Designing a helical minibinder against a DUF952 domain protein

The site on this DUF952 domain-containing protein from Actinomycetes poses a problem of mixed chemistry. Phenylalanines and a methionine lie among acidic and basic side chains, so a binder has to cover a greasy surface while accommodating the charges around it. The starting binder was a two-helix protein of 64 residues. All structures and binding effects described here are predictions, and however plausible, none was measured.

Target sequence: MWHVTSTRNRASIQAHGLDWRRMGAAPGIAGSSVPEQEGCFLALSEFDSDFFVRMNNTDGPVDVWAVDGVDEGQLLESSEGFRYLPAVIPPERLRLVRKDLPPEPE

Starting binder sequence: SRRERIVAKAERALRELAEEKIEQIERAARHGGISSEELERMIAELRRDMRRLARIILYFLQRD

Structure prediction before any mutation:
């Protein structure tokens, strides 16, 4: 599974893992600040991950983190259809696999 | 509007990814060494991915 998020969150993720409360008020990749879910959005496939990278509506670049130890059965689904884990993911389960991906459309 | 721009970007992203996947499928079929089963599996996977992400886009279109 993968998490796509602003590069602004890289240091926090390295130090504390995926903790949605520590990553500031930054909305998700779609640029919406409301509604936000209490949890970590996850892409279930590389196809979905690439979609979220291209969908980047933040003011800067995004990173892609590989996430280990999460089972699809643990995920909830938001009203928008996004899959998320309602928990903090510790840094030892995270690998930075792509970084500084630009916000521009292909 | 901002919502219209987000939806347009999402639709373009999905279209471009689908086109790239279709090209991969076409290359695999032309080069040989891929079975009908493998080809059908690749097409089924693309169809599933398209449906999943299209639902997300439709939600953004309907949200207010």
């Amino acid at each position: 599974m993968w998490h796509v998020t602003s590069t602004r969150n890289r240091a926090s993720i390295q130090a504390h893992g995926l903790d949605w409360r520590r990553m500031g008020a930054a909305p998700g990749i779609a640029g919406s600040s409301v509604p936000e879910q209490e949890g970590c959005f996850l892409a279930l496939s590389e196809f979905d991950s690439d979609f979220f990278v291209r969908m980047n509506n933040t003011d800067g670049p995004v990173d892609v983190w590989a996430v280990d130890g999460v089972d699809e059965g643990q995920l909830l689904e938001s009203s928008e259809g996004f899959r998320y884990l309602p928990a903090v993911i510790p840094p030892e389960r995270l690998r930075l696999v792509r970084k500084d991906l630009p916000p521009e459309p292909e | 509007s901002r919502r219209e721009r987000i939806v347009a970007k999402a639709e373009r992203a999905l279209r471009e990814l689908a086109e790239e996947k279709i090209e991969q499928i076409e290359r695999a079929a032309r080069h040989g060494g891929i079975s009908s089963e493998e080809l059908e599996r690749m097409i089924a996977e693309l169809r599933r991915d398209m449906r999943r992400l299209a639902r997300i886009i439709l939600y953004f279109l309907q949200r207010d």

Every substitution was in the binder, and each mutant was made from, and compared with, the best design so far.

Mutant 1. A13V changed a first-helix alanine that lay against the target's F51 and R54. This substitution was predicted to strengthen binding, and it was carried forward. The valine kept those neighbours and also reached target M55, which suggests that there had been room for a little more hydrocarbon.

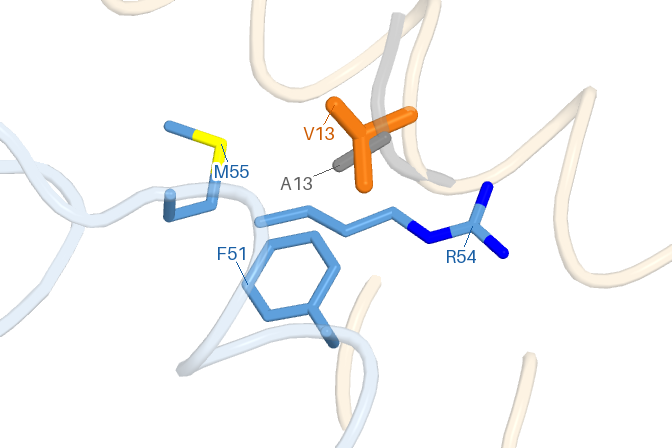
A13V beside target F51, R54 and M55, with the old side chain in gray, the new one in orange and target residues in blue. Here and below, any dashes link polar atoms that lie close in one sampled model; a bond that most other predictions lack is treated as absent in the text.

Mutant 2. I6R, G32E and Y59F came together. I6 had touched target I29, Y59 had touched target E80, and G32 had no steady partner. The predicted affinity improved, and all three were kept. R6 grazed target M55, F59 stayed against E80, and E32 remained off the interface. These small shifts did not explain the gain.

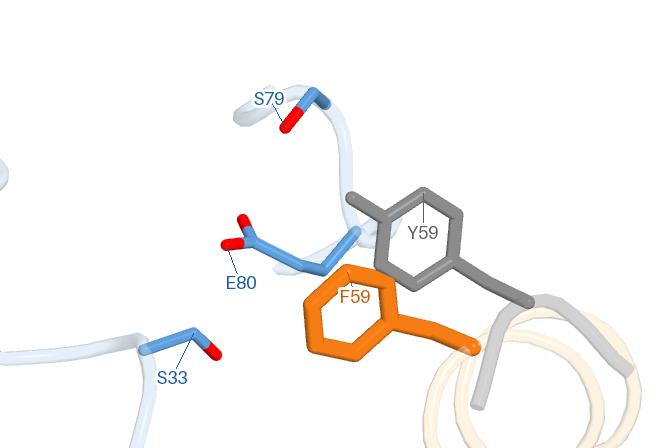
Y59F with target S33, S79 and E80.

Mutant 3. A10V changed an alanine tucked against the target's F51 and M55. The predicted call was reduced binding. V10 touched M55 alone, and binder L14 lost target F47. Valine branches right beside the backbone, and here that bulk may have nudged the first helix off the aromatic rings.

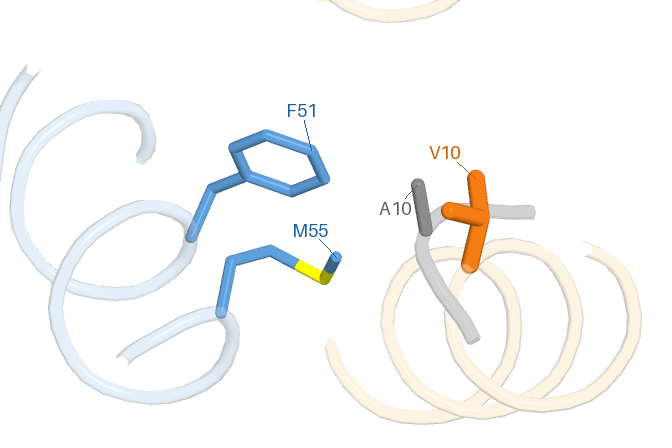
A10V with target F51 and M55.

Mutant 4. The substitutions were E23A, D49H and F60W. E23 had no lasting contact, and F60 met target A30. D49 hydrogen-bonded to target S45 and touched F47, close to the like charge of D48. Together they were predicted to weaken binding. H49 removed the charge conflict but lost the hydrogen bond, while W60 spread onto target M55 and F82. Binder A10 lost F51, and E16 lost its salt bridge to target R54, so the larger rings may have unsettled the first helix's fit.

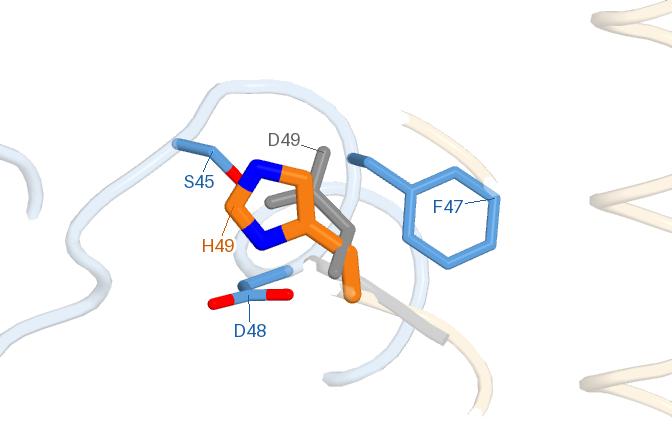
D49H with target S45, F47 and D48.

Mutant 5. L17F, L53H and F59M were combined. L17 had rested against target F47, D50, F51 and R54, L53 against F47, D48 and F51, and F59 against E80. The predicted affinity was severely compromised, and the binder could not be placed on the target with confidence. A rigid ring at 17 or a polar one at 53 could plausibly have spoiled the hydrophobic centre, although neither was tested alone.

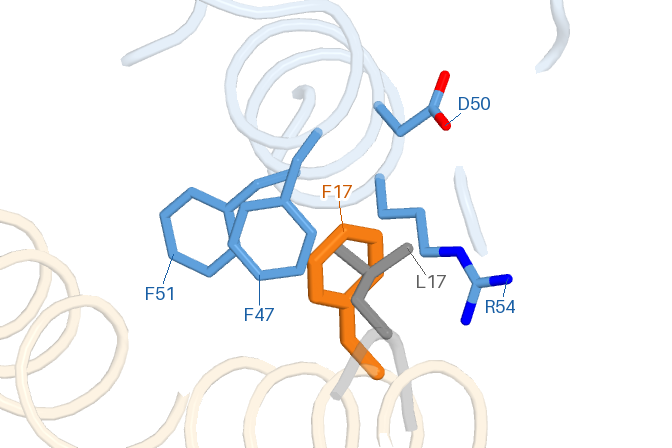
L17F with target F47, D50, F51 and R54.

Mutant 6. F59Y restored the original tyrosine where phenylalanine touched target E80. The predicted call was essentially no change, and F59 stayed. Tyrosine made the same contact, so its hydroxyl seemed unimportant. By inference, the gain in mutant 2 owed more to I6R, G32E or both.

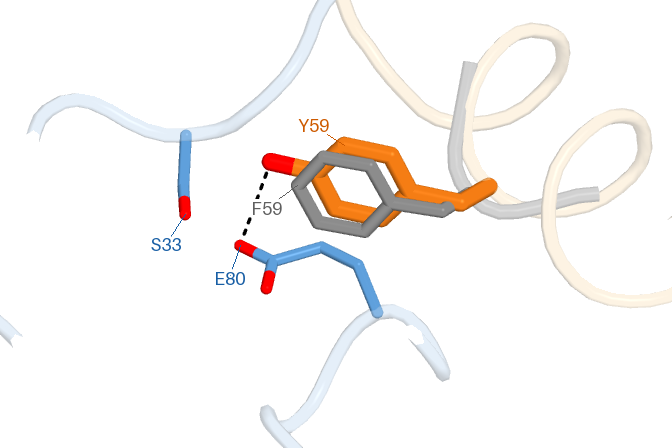
F59Y with target S33 and E80.

Mutant 7. I43L, D49S and F60M came next. I43 was off the interface, F60 met target A30, and D49 still sat by target S45, F47 and D48. The set was predicted to strengthen binding and became the best design so far. S49 kept the S45 hydrogen bond and the F47 contact, and now hydrogen-bonded to D48 as well. L43 found no partner, M60 only brushed A30, and binder L53 gained target F52. Replacing repulsion with a hydrogen bond is an attractive explanation, but D49S was never isolated.

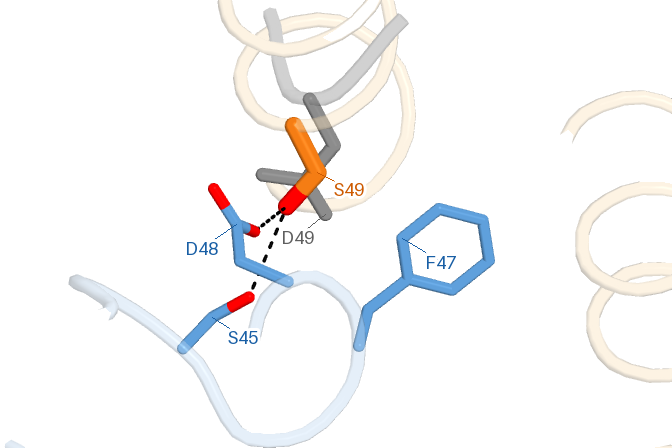
D49S with target S45, F47 and D48.

Mutant 8. R6I, R52Q and I56V altered both helices. R6 by then lay against target A30, M55 and N57. R52 touched target L44 and formed a salt bridge with D48, while I56 met target F52, G81 and F82. The predicted affinity was compromised. I6 made only glancing contact, Q52 traded the salt bridge for a hydrogen bond to the target's G81 backbone and contact with R83, and V56 fell short of F52. Any of these losses could have contributed.

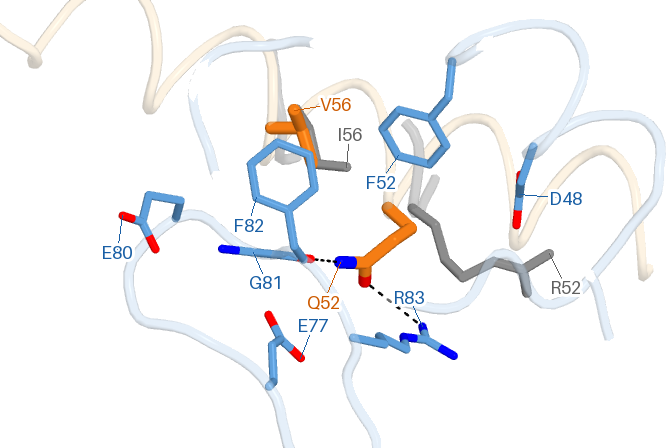
I56V and R52Q with target D48, F52, E77, E80, G81, F82 and R83.

Mutant 9. I56M, F59A and R63A were grouped on the second helix. I56 had touched target F52, G81 and F82, F59 had touched E80 and G81, and R63 had paired with the charge of E80. The predicted call was reduced binding. M56 kept the same neighbours, but A59 lost G81, A63 could not form the salt bridge, and binder L53 lost F52. Binder R6 picked up a salt bridge to E80, apparently too little to compensate for the thinner coverage.

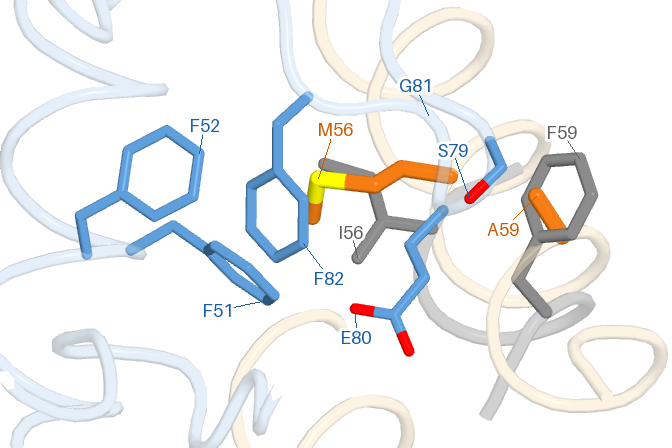
I56M and F59A with target F51, F52, S79, E80, G81 and F82.

Mutant 10. A10V was joined by E16D and E20W. A10 lay against target F51 and M55, E16 formed a salt bridge with R54, and E20 only skimmed R54. The combination was predicted to weaken binding. D16 kept the bridge but sat near the like charge of target E104, and W20 found no steady partner. V10 lost F51 as in mutant 3, again suggesting a poor fit for valine.

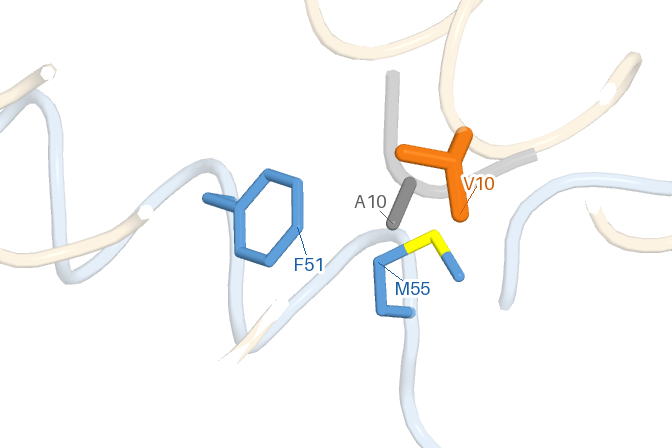
A10V with target F51 and M55.

Mutant 11. The substitutions were A10L, R52M and L53P. A10 had met target F51 and M55, R52 had met L44 and paired with D48, and L53 had covered F47, D48, F51 and F52. The predicted affinity fell sharply. L10 kept alanine's neighbours, but M52 gave up the salt bridge and P53 retained only F51. Proline lacks the backbone amide hydrogen that a helix needs, making it the leading suspect, though not a proven one.

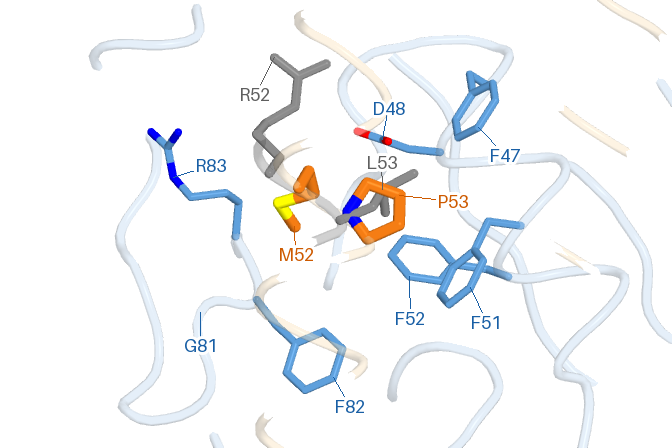
L53P and R52M with target F47, D48, F51, F52, G81, F82 and R83.

Mutant 12. R55Y replaced an arginine that formed a salt bridge with target E77. The predicted call was about equal binding, and the arginine stayed. The tyrosine lay against target E80 and G81 instead. Either that contact made up for the bridge, or the bridge had contributed little.

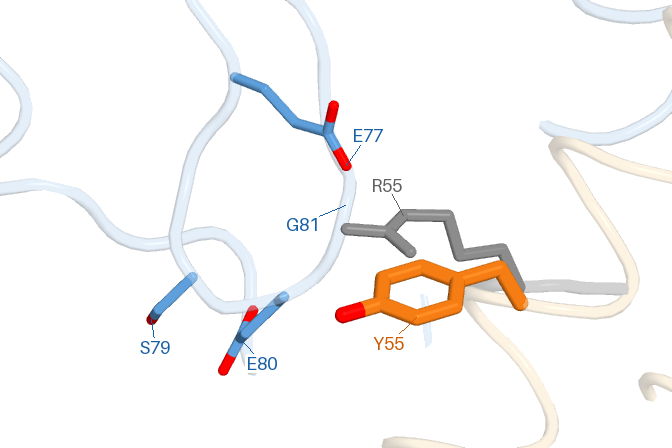
R55Y with target E77, S79, E80 and G81.

Mutant 13. L46I, R55K and I56V were each conservative. L46 had touched target F47, R55 had paired with E77, and I56 had met F52, G81 and F82. Together they were predicted to weaken binding. I46 and K55 preserved the old contacts, with K55 adding G81, but V56 kept only F82, and binder E16 lost its bridge to R54. Both mutants containing I56V lost target F52 at this position, hinting that valine was too short.

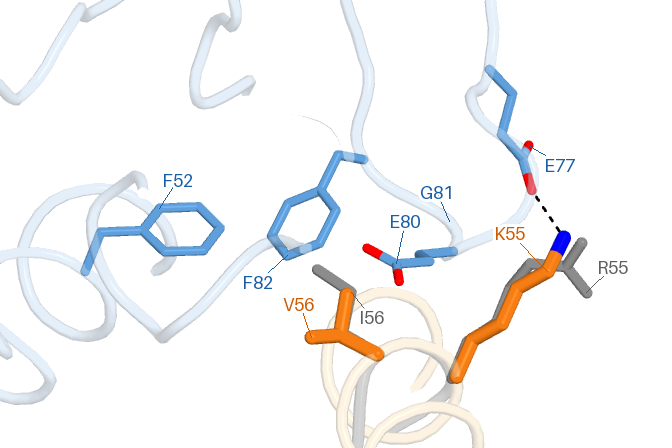
I56V and R55K with target F52, E77, E80, G81 and F82.

Mutant 14. R55K was combined with F59L and L61A. R55 had paired with target E77, F59 had touched E80 and G81, and L61 had no regular partner. The predicted affinity improved, and all three were carried forward. K55 held the salt bridge, L59 touched E80, A61 stayed clear of the target, and binder R63 settled against E80. The smaller leucine may have made room for R63, but the contacts offered no firm explanation.

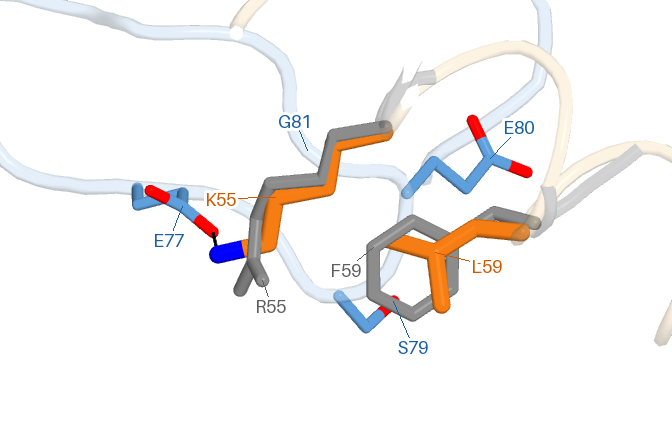
F59L and R55K with target E77, S79, E80 and G81.

Mutant 15. R5W changed an arginine that only grazed target E106. The predicted call was little change, and R5 was retained. Tryptophan grazed the same residue, so this position was probably too peripheral for its chemistry to matter much.

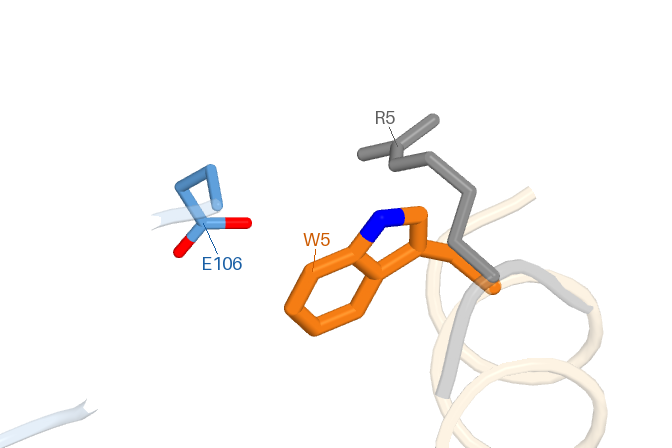
R5W with target E106.

Mutant 16. R12H, V13R and R63F were made together. R12 had sat near the like charge of target R54, V13 against F51, R54 and M55, and R63 in a salt bridge with E80. They were predicted to weaken binding. H12 had no steady contact, and F63 merely brushed target S79 and E80. R13 kept valine's neighbours and reached target E104 and the P105 backbone, but binder I57 lost F51 and R6 lost its hydrogen bond to the M55 backbone. A long, charged residue at 13 or the missing bridge at 63 may have outweighed the new contacts.

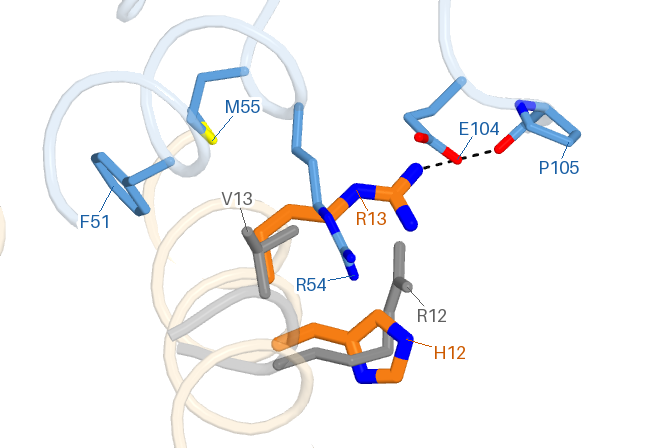
V13R and R12H with target F51, R54, M55, E104 and P105.

Mutant 17. Of the residues changed by H31E, M50V and R51Q, only M50 steadily touched the target, at F47. The predicted affinity was roughly conserved, and the substitutions were not kept. V50 still reached F47, while E31 and Q51 remained off the interface, consistent with tolerant positions.

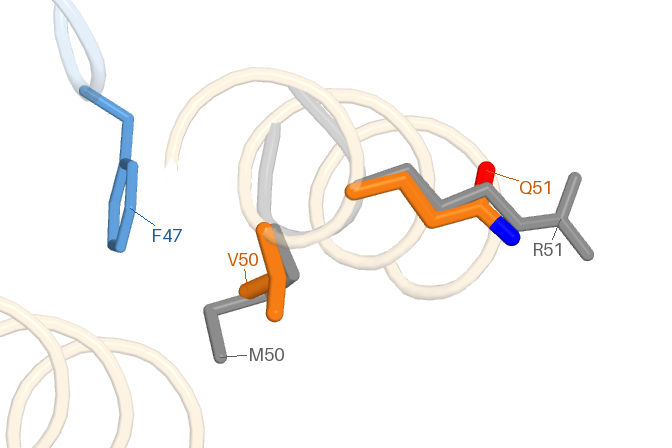
M50V and R51Q with target F47.

The best design overall was mutant 14, carrying I6R, A13V, G32E, I43L, D49S, R55K, Y59L, F60M and L61A relative to the start. It was predicted to bind far better than the starting design, and its interface was modelled with confidence.

Final binder sequence: SRRERRVAKAERVLRELAEEKIEQIERAARHEGISSEELERMLAELRRSMRRLAKIILLMAQRD

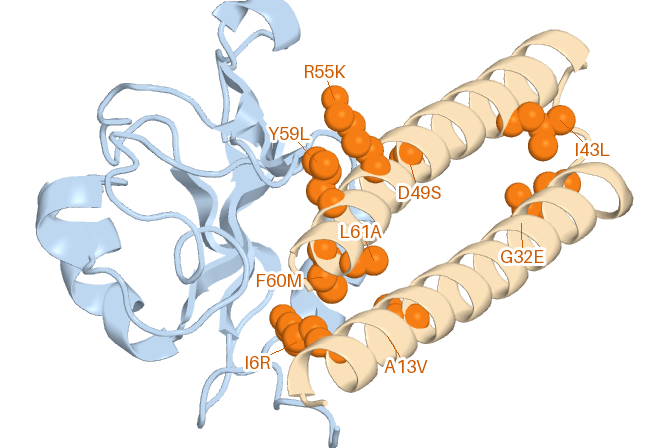
The final complex, with the target in pale blue, the binder in pale orange and side chains that differ from the start as orange spheres.

The predictions favored a close, mostly aliphatic cover over the target's F47, F51, F52, M55 and F82. Binder A10, V13, L14, L17, L53 and I56 carried this core, supported by L46, M50 and I57. Size preferences were local: valine beat alanine at 13 but lost to it at 10, the clearest lessons because each was tested alone.

Around the core, the favored designs matched the target's polar groups. They placed a small, neutral hydrogen-bonding residue at 49 beside target S45 and D48, an acid at 16 facing R54, arginines at 52 and 63 facing D48 and E80, and an arginine at 6 along M55 and N57. Binder positions 5, 50 and 55 tolerated some variety, and 59 did not need an aromatic ring.

The predictions argued against valine at 10 and, less firmly because the substitutions came in groups, against a bulky ring at 17, histidine or proline at 53, a shorter side chain at 56, arginine at 13, and removing the positive charge at 52 or 63.